# Interface substitutions in a nanobody against IsdG

The starting design was a 121-residue nanobody (VHH) that lay across helices and strands of IsdG, a heme-degrading monooxygenase from Bacillales.

Target sequence: MVIVQNKTLITKGNGDLLVERFNKVGQIEHAEGFLGLEVLTNMKSKEQDEIVISTRWESKDDFYLWTKSQAFRDAHSGKNKRPDYIIGNEVSFFSVDVVRMPIAQAL

Starting nanobody: QVQLVESGGGLVQAGGSLRLSCAASGFTFGLLFFHWYRQAPGKEREWVAAIIDAIGSTHYADSVKGRFTISRDNAKNTVYLQMNSLKPEDTAVYYCNVLAMLSPEGAKDYWGQGTQVTVSA

Co-folded model of the target and the binder:
């Protein structure tokens, strides 16, 4: 199980522009091995806004196949220019080696 | 100022080896994938190999499996293609490609200028 994060640095006060664009279901929800997407705001950033698009996958191969898919290309086509509010981004890959879950909730 | 610069091409006899390099510079965002493509005279460009960013997951076309190895030096932002047991059919211009994210929603392919590989019988 892997997590792929796109950390995006944004001009101060404009982070919600990116957050709002991810506030809907897309084609990625139909991808094989997709386990979820979270949009994260770094609460300590002061000079820039920092938004992380974090996706979770059963395997790194599932993520690779997603990036080769027509659905991926449709989601990314026609967007060959960085929006003015985006300063930069960095993609990071994480192996999920351990998951610990709550035991149970009393009903 | 995004640049991809290939090097290491040349003339080699069949059964020989070459190592291609692709140096990437000018990127201010994360790279998703490095690819090698090749184009022989009179043919369409074909995919050869891929490496997924820092995790080192590698993929190969059937025609090169077991002979070619793609690798990455993350510190140098450089990708290599080790080509062993070369055949005349491997003769082509080899291109480096990067699929780079311009934003979380936008991605663009970047291409190098190509380096010639010639394999003599």

Numbering runs sequentially along each chain, without an antibody scheme, and residues are the nanobody's unless assigned to the target. All structures and binding changes were computed, and none was measured at the bench.

In CDR1, G30 formed a backbone-to-backbone hydrogen bond with target N89, while F33 rested on target helix residues F63, Y64 and T67. CDR2 covered target K60, Y64 and F93. In CDR3, P104 sat in a largely nonpolar patch around target F22, and E105 formed salt bridges nearby.

Each candidate was made from and compared with the reference, the best design up to that point.

## S103N and G106S

Both CDR3 residues made only glancing contact, S103 with target N6, P83, I86 and N89, and G106 with target H76 and K79. Predicted binding with the pair worsened, and the reference stayed. The candidate could not be placed reliably, so its contacts offered no explanation.

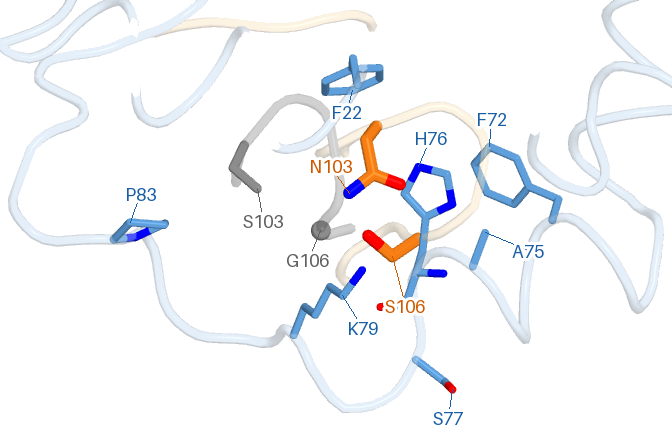
S103N and G106S are overlaid on the reference pose near target H76, K79 and P83, with old side chains gray, new ones orange and target residues blue. Only one of the repeated predictions is pictured each time, with dashes for its possible hydrogen bonds; the text goes by what most predictions agree on, which may be fewer bonds.

## S57L and M101L

S57 in CDR2 lay against target K60, and M101 in CDR3 grazed target N6, H76, N89 and V91. In the double-leucine candidate, the modelled association was far weaker than in the reference. No dependable pose emerged, and neither substitution could be blamed alone.

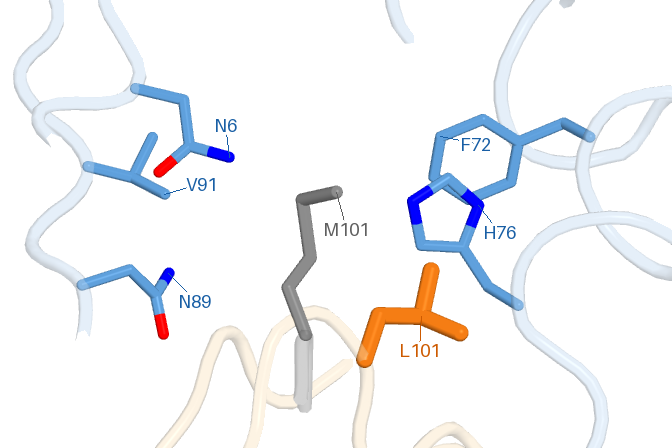
M101L is shown with target N6, F72, H76, N89 and V91.

## S57R and G106T

These substitutions enlarged S57, which touched target K60, and G106, which skimmed target H76 and K79. The predicted outcome was a strongly destabilized complex, with no trustworthy pose. Arginine beside lysine may have caused repulsion, and branched threonine may have strained the loop at a former glycine.

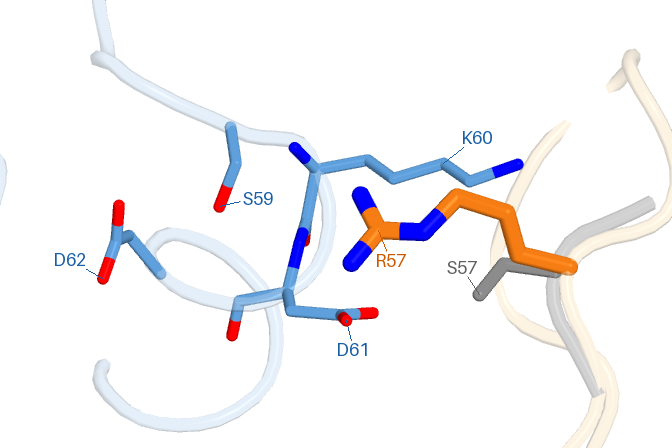
S57R is overlaid on the reference pose beside target K60, D61 and D62.

## L32V and L99N

L32 in CDR1 rested on target V91, while L99 in CDR3 brushed target F72. The computed call on this pair was far worse. Its placement was uncertain, but shortening one leucine and making the other polar plausibly reduced hydrophobic contact.

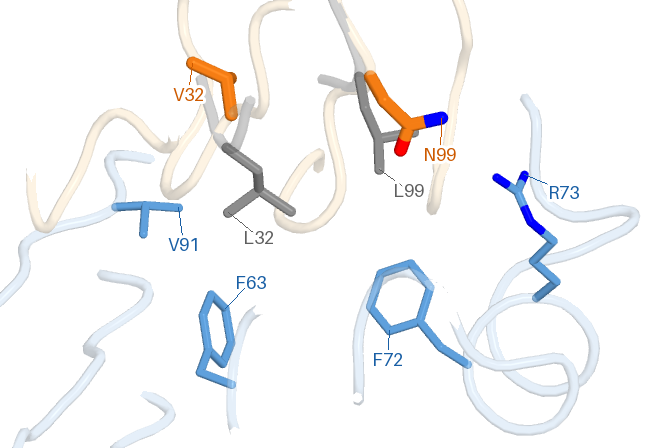
L32V and L99N are overlaid on the reference pose near target F72 and V91.

## M101Q and S103T

M101 and S103 both sat loosely against target N6 and N89, with M101 also near target H76 and V91. With these CDR3 substitutions, the predicted interaction was severely undermined. No clear pose resulted. Burying a polar amide in place of methionine may have been costly, although threonine's effect was not isolated.

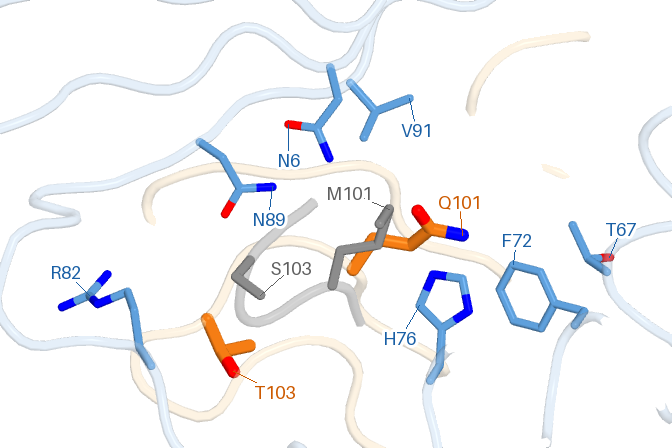
M101Q and S103T are overlaid on the reference pose near target N6, N89 and V91.

## F33L and D53M

F33 lay on target F63, Y64 and T67, whereas D53 in CDR2 had no consistent partner. Predicted binding with the pair held about level, and the reference was kept. The nanobody adopted a different pose, however, with L33 just reaching target L17, E20 and R21 and M53 still unengaged. The tie therefore did not show that leucine could do phenylalanine's job at the original site.

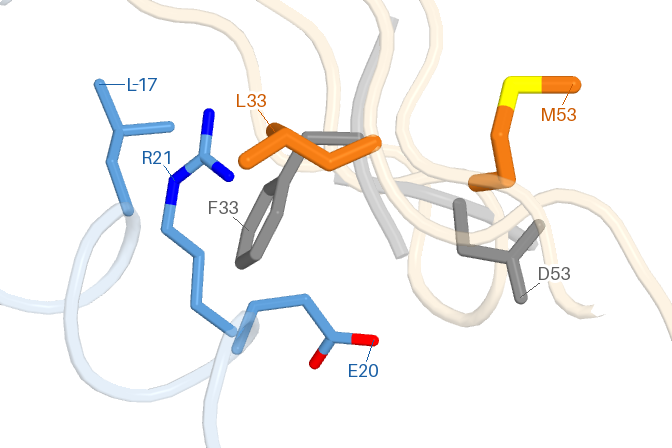
F33L and D53M are shown with target L17, E20 and R21, with the old binder overlaid on the new pose.

## D53T and E105F

D53 lacked a steady contact, but E105 lay against target F22 and formed salt bridges with target R21 and K79. This candidate was predicted to bind about as strongly as the reference and was not carried forward.

T53 remained unengaged, while F105 nestled among target L18, R21, F22, P83 and I86. P104 and A107 gained backbone hydrogen bonds to target H76, but G30 lost its bond to target N89 and I52 left target Y64. The gains apparently offset these losses and the missing salt bridges.

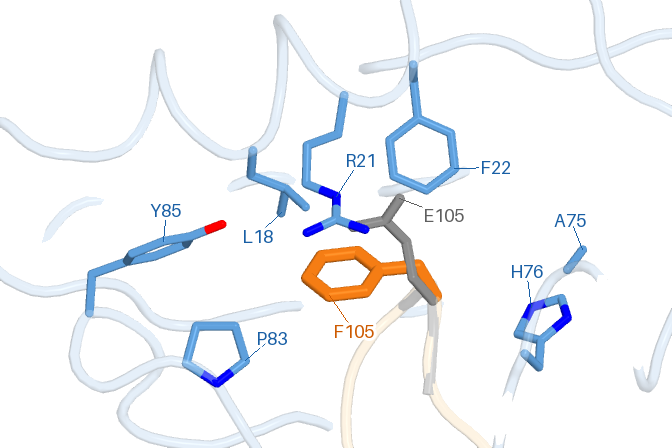
E105F is shown among target L18, R21, F22 and P83.

## T28A, F29D, I52N and L102M

In CDR1, T28 hydrogen-bonded to target R82 and F29 touched target N89. I52 in CDR2 met target Y64 and F93, and L102 in CDR3 met target N80. The modelled outcome was a much less stable complex, without a reliable pose. Removing a hydroxyl and making two hydrophobic contacts polar could each have contributed.

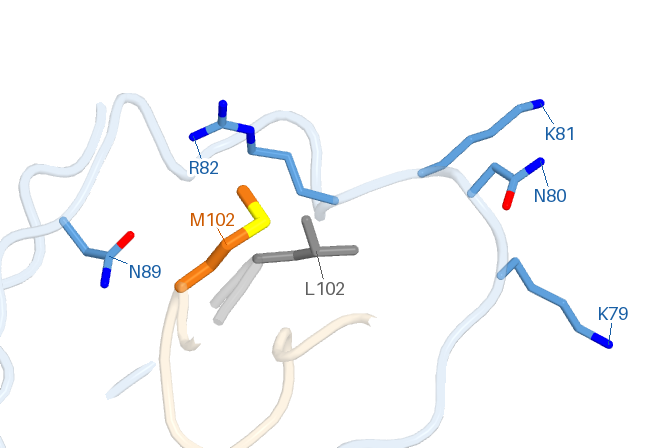
L102M is shown beside target K79, N80 and R82.

## T28I, L32N, L102K and P104Q

T28, L32 and L102 contacted target R82, V91 and N80 respectively, and P104 fitted among target T8, L18, F22 and I53. The predicted call was far worse. No placement was convincing. Three nonpolar side chains had become polar or charged, and losing proline may also have loosened CDR3.

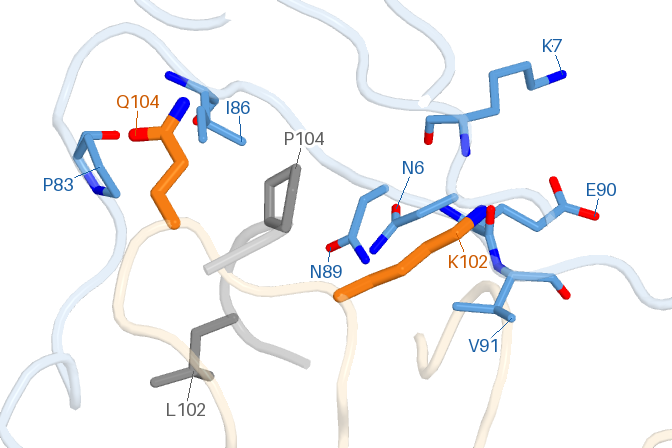
P104Q and L102K are overlaid on the reference pose near target N6, I86 and N89.

## F29Y and G30F

Both CDR1 residues engaged target N89, F29 by packing and G30 through its backbone. With these substitutions, the computed interaction was undermined. The pose was unresolved, but a phenyl ring in place of glycine may have obstructed the close approach to the target strand.

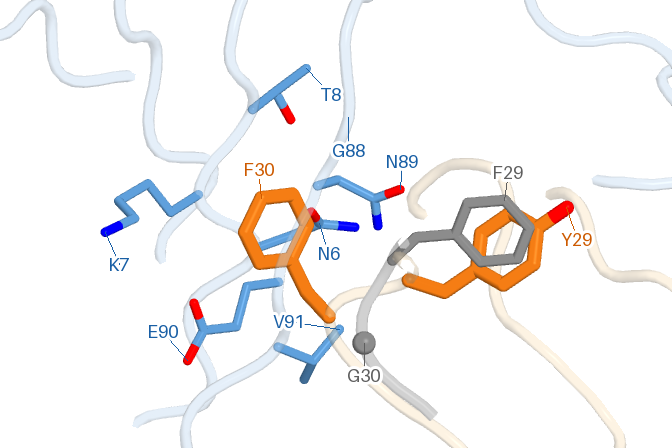
F29Y and G30F are overlaid on the reference pose beside target G88, N89 and E90.

## S103N and K108E

In CDR3, S103 only brushed target N6, P83, I86 and N89, and K108 had no lasting contact. Predicted binding with the pair improved, and this candidate became the reference.

The pose shifted, bringing N103 against target F22 and E108 against target H76. F29 gained target I86 and I87, and Y37 hydrogen-bonded to target R73. Meanwhile G30, F33 and S57 lost their respective links to target N89, Y64 and K60. The charge reversal may have suited this basic stretch of IsdG. Since S103N had fared worse alongside G106S, the accompanying substitution evidently mattered.

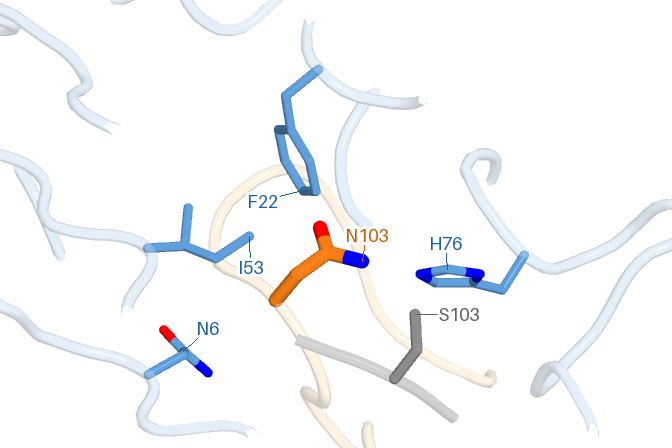
S103N is shown near target F22, I53 and H76, with the old binder overlaid on the new pose.

## F33I and A54E

In the new reference, F33 touched target F63 and T67, and A54 in CDR2 touched target F93. The predicted outcome was a more stable complex, and both substitutions were carried forward. I33 kept target T67 and exchanged target F63 for F72, while E54 stayed on target F93. A compact hydrophobic side chain may have fitted the shifted pose better, though either substitution could have supplied the gain.

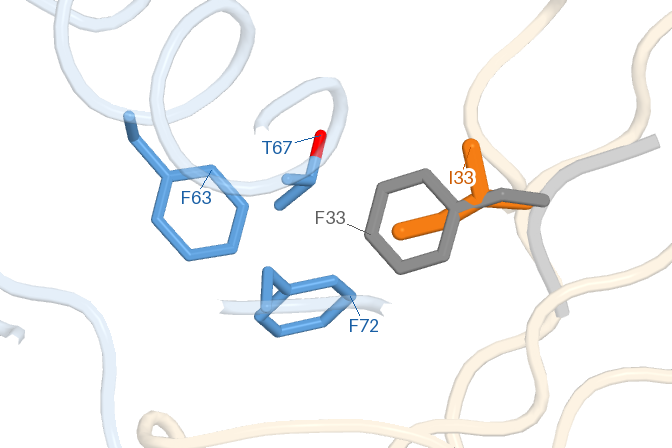
F33I is shown with target F63, T67 and F72.

## F29I, L102F, E105W and E108I

F29 now spanned target R82 and I86 through N89. L102 touched target R82 and made backbone hydrogen bonds to target N6 and N89. E105 lay on target F22 and I28, near the like charge of target E29, and E108 formed a salt bridge with target R82.

The computed call on the four substitutions was far worse, and they were dropped. No pose was dependable. Losing the broad F29 ring and the salt bridge, while adding bulk to CDR3, probably outweighed any relief of repulsion.

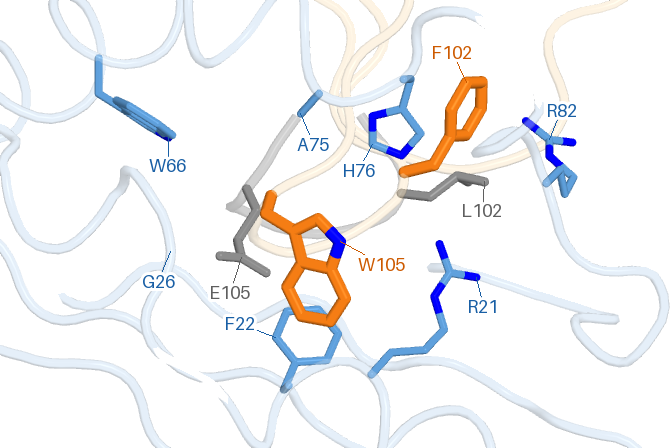
E105W and L102F are overlaid on the reference pose near target F22, W66 and R82.

## I33Y and H59W

I33 sat against target T67 and F72, and H59 in CDR2 against target Y64. With the larger aromatics, the predicted interaction was badly undermined.

Y33 retained only target T67. W59 kept target Y64 and hydrogen-bonded to target D61, and S57 bonded to target K60. However, I52 left target Y64, and L102 lost its bond to target N6 and its packing against target N89. The added bulk may have displaced neighbouring loops, at a cost the new hydrogen bonds did not repay.

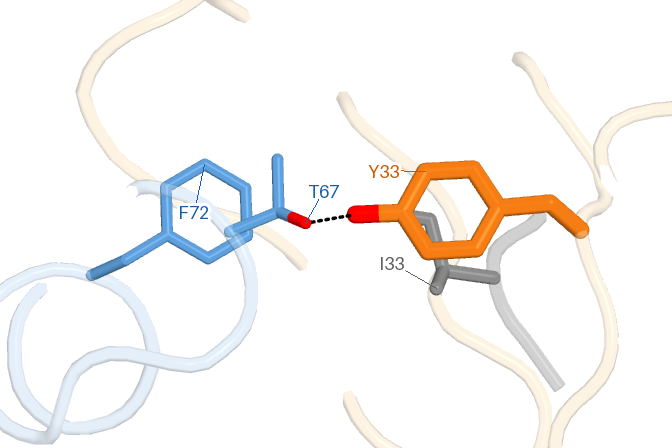
I33Y is shown beside target T67 and F72.

## M101Q and D109E

In CDR3, M101 now lay among target F63, F72 and V91, and D109 formed a salt bridge with target R73. In this candidate, modelled binding was weaker than in the reference.

Q101 only skimmed target N6, F63 and N89, and E109 had no steady partner. P104 gained target F22, but F29 lost target I87 and G88, and N97 lost its bond to target R73. Glutamine had now featured in two setbacks, suggesting that position 101 preferred a nonpolar side chain.

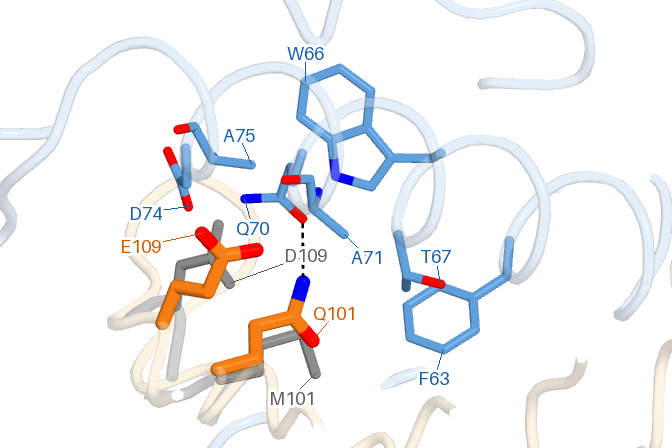
M101Q and D109E are shown with target F63, W66, T67 and D74.

## S57L, M101L, G106S and D109E

S57 had no stable contact, and G106 lightly touched target F72, A75 and H76. M101 occupied the patch of target F63, F72 and V91, while D109 paired with target R73. The predicted outcome was a stabilized complex, and the candidate became the reference.

L57 reached target K60 and Y64, and L101 settled against target F63, T67 and F72. S106 remained peripheral, and E109 kept the salt bridge. I33 gained target Y64, P104 gained target F22 and H59 bonded to target D61, although N97 and L99 lost contacts around target R73.

Better hydrophobic coverage of the helix was a plausible cause. Yet all four substitutions had appeared in losing candidates, so their value probably depended on the shifted pose or on one another.

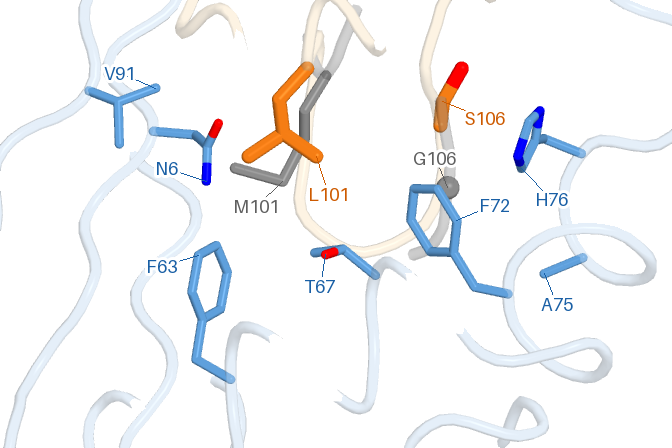
M101L and G106S are shown with target F63, T67, F72 and H76.

## The resulting design

The best design overall carried F33I, A54E, S57L, M101L, S103N, G106S, K108E and D109E. It was predicted to bind far better than the start, with moderate confidence in the modelled interface.

Final nanobody: QVQLVESGGGLVQAGGSLRLSCAASGFTFGLLIFHWYRQAPGKEREWVAAIIDEIGLTHYADSVKGRFTISRDNAKNTVYLQMNSLKPEDTAVYYCNVLALLNPESAEEYWGQGTQVTVSA

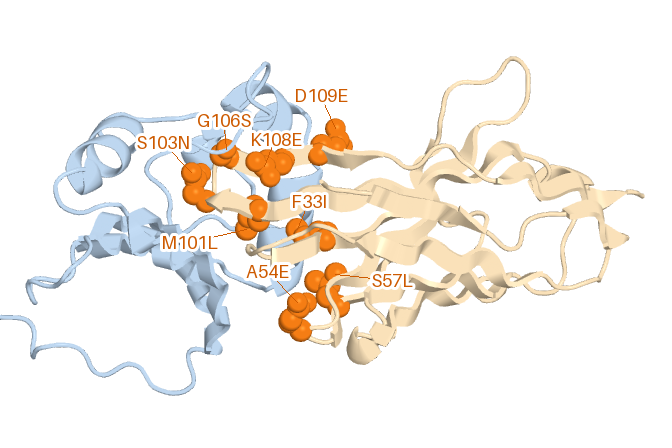
The whole complex is shown with the target pale blue, the binder pale orange and side chains that differ from the start as orange spheres.

## What IsdG wants from a binder

The predictions favored medium-sized hydrophobic side chains at positions 33, 52, 57 and 101, covering target F63, Y64, T67 and F72. Along the target's strands, the favored design kept an aromatic F29, a small G30 bonded to the backbone of target N89, and nonpolar L31 and I55 against target F93. In CDR3, P104 and N103 met target F22 and I53, while acidic residues at 108 and 109 paired with target R82 and R73.

The predictions disfavored candidates with polar replacements at 52, 101 or 104, arginine at 57, phenylalanine at 30, or tyrosine at 33 combined with tryptophan at 59. Because substitutions always came in groups, these preferences remained inferences. The predictions also favored giving modest substitutions another try once the pose had moved.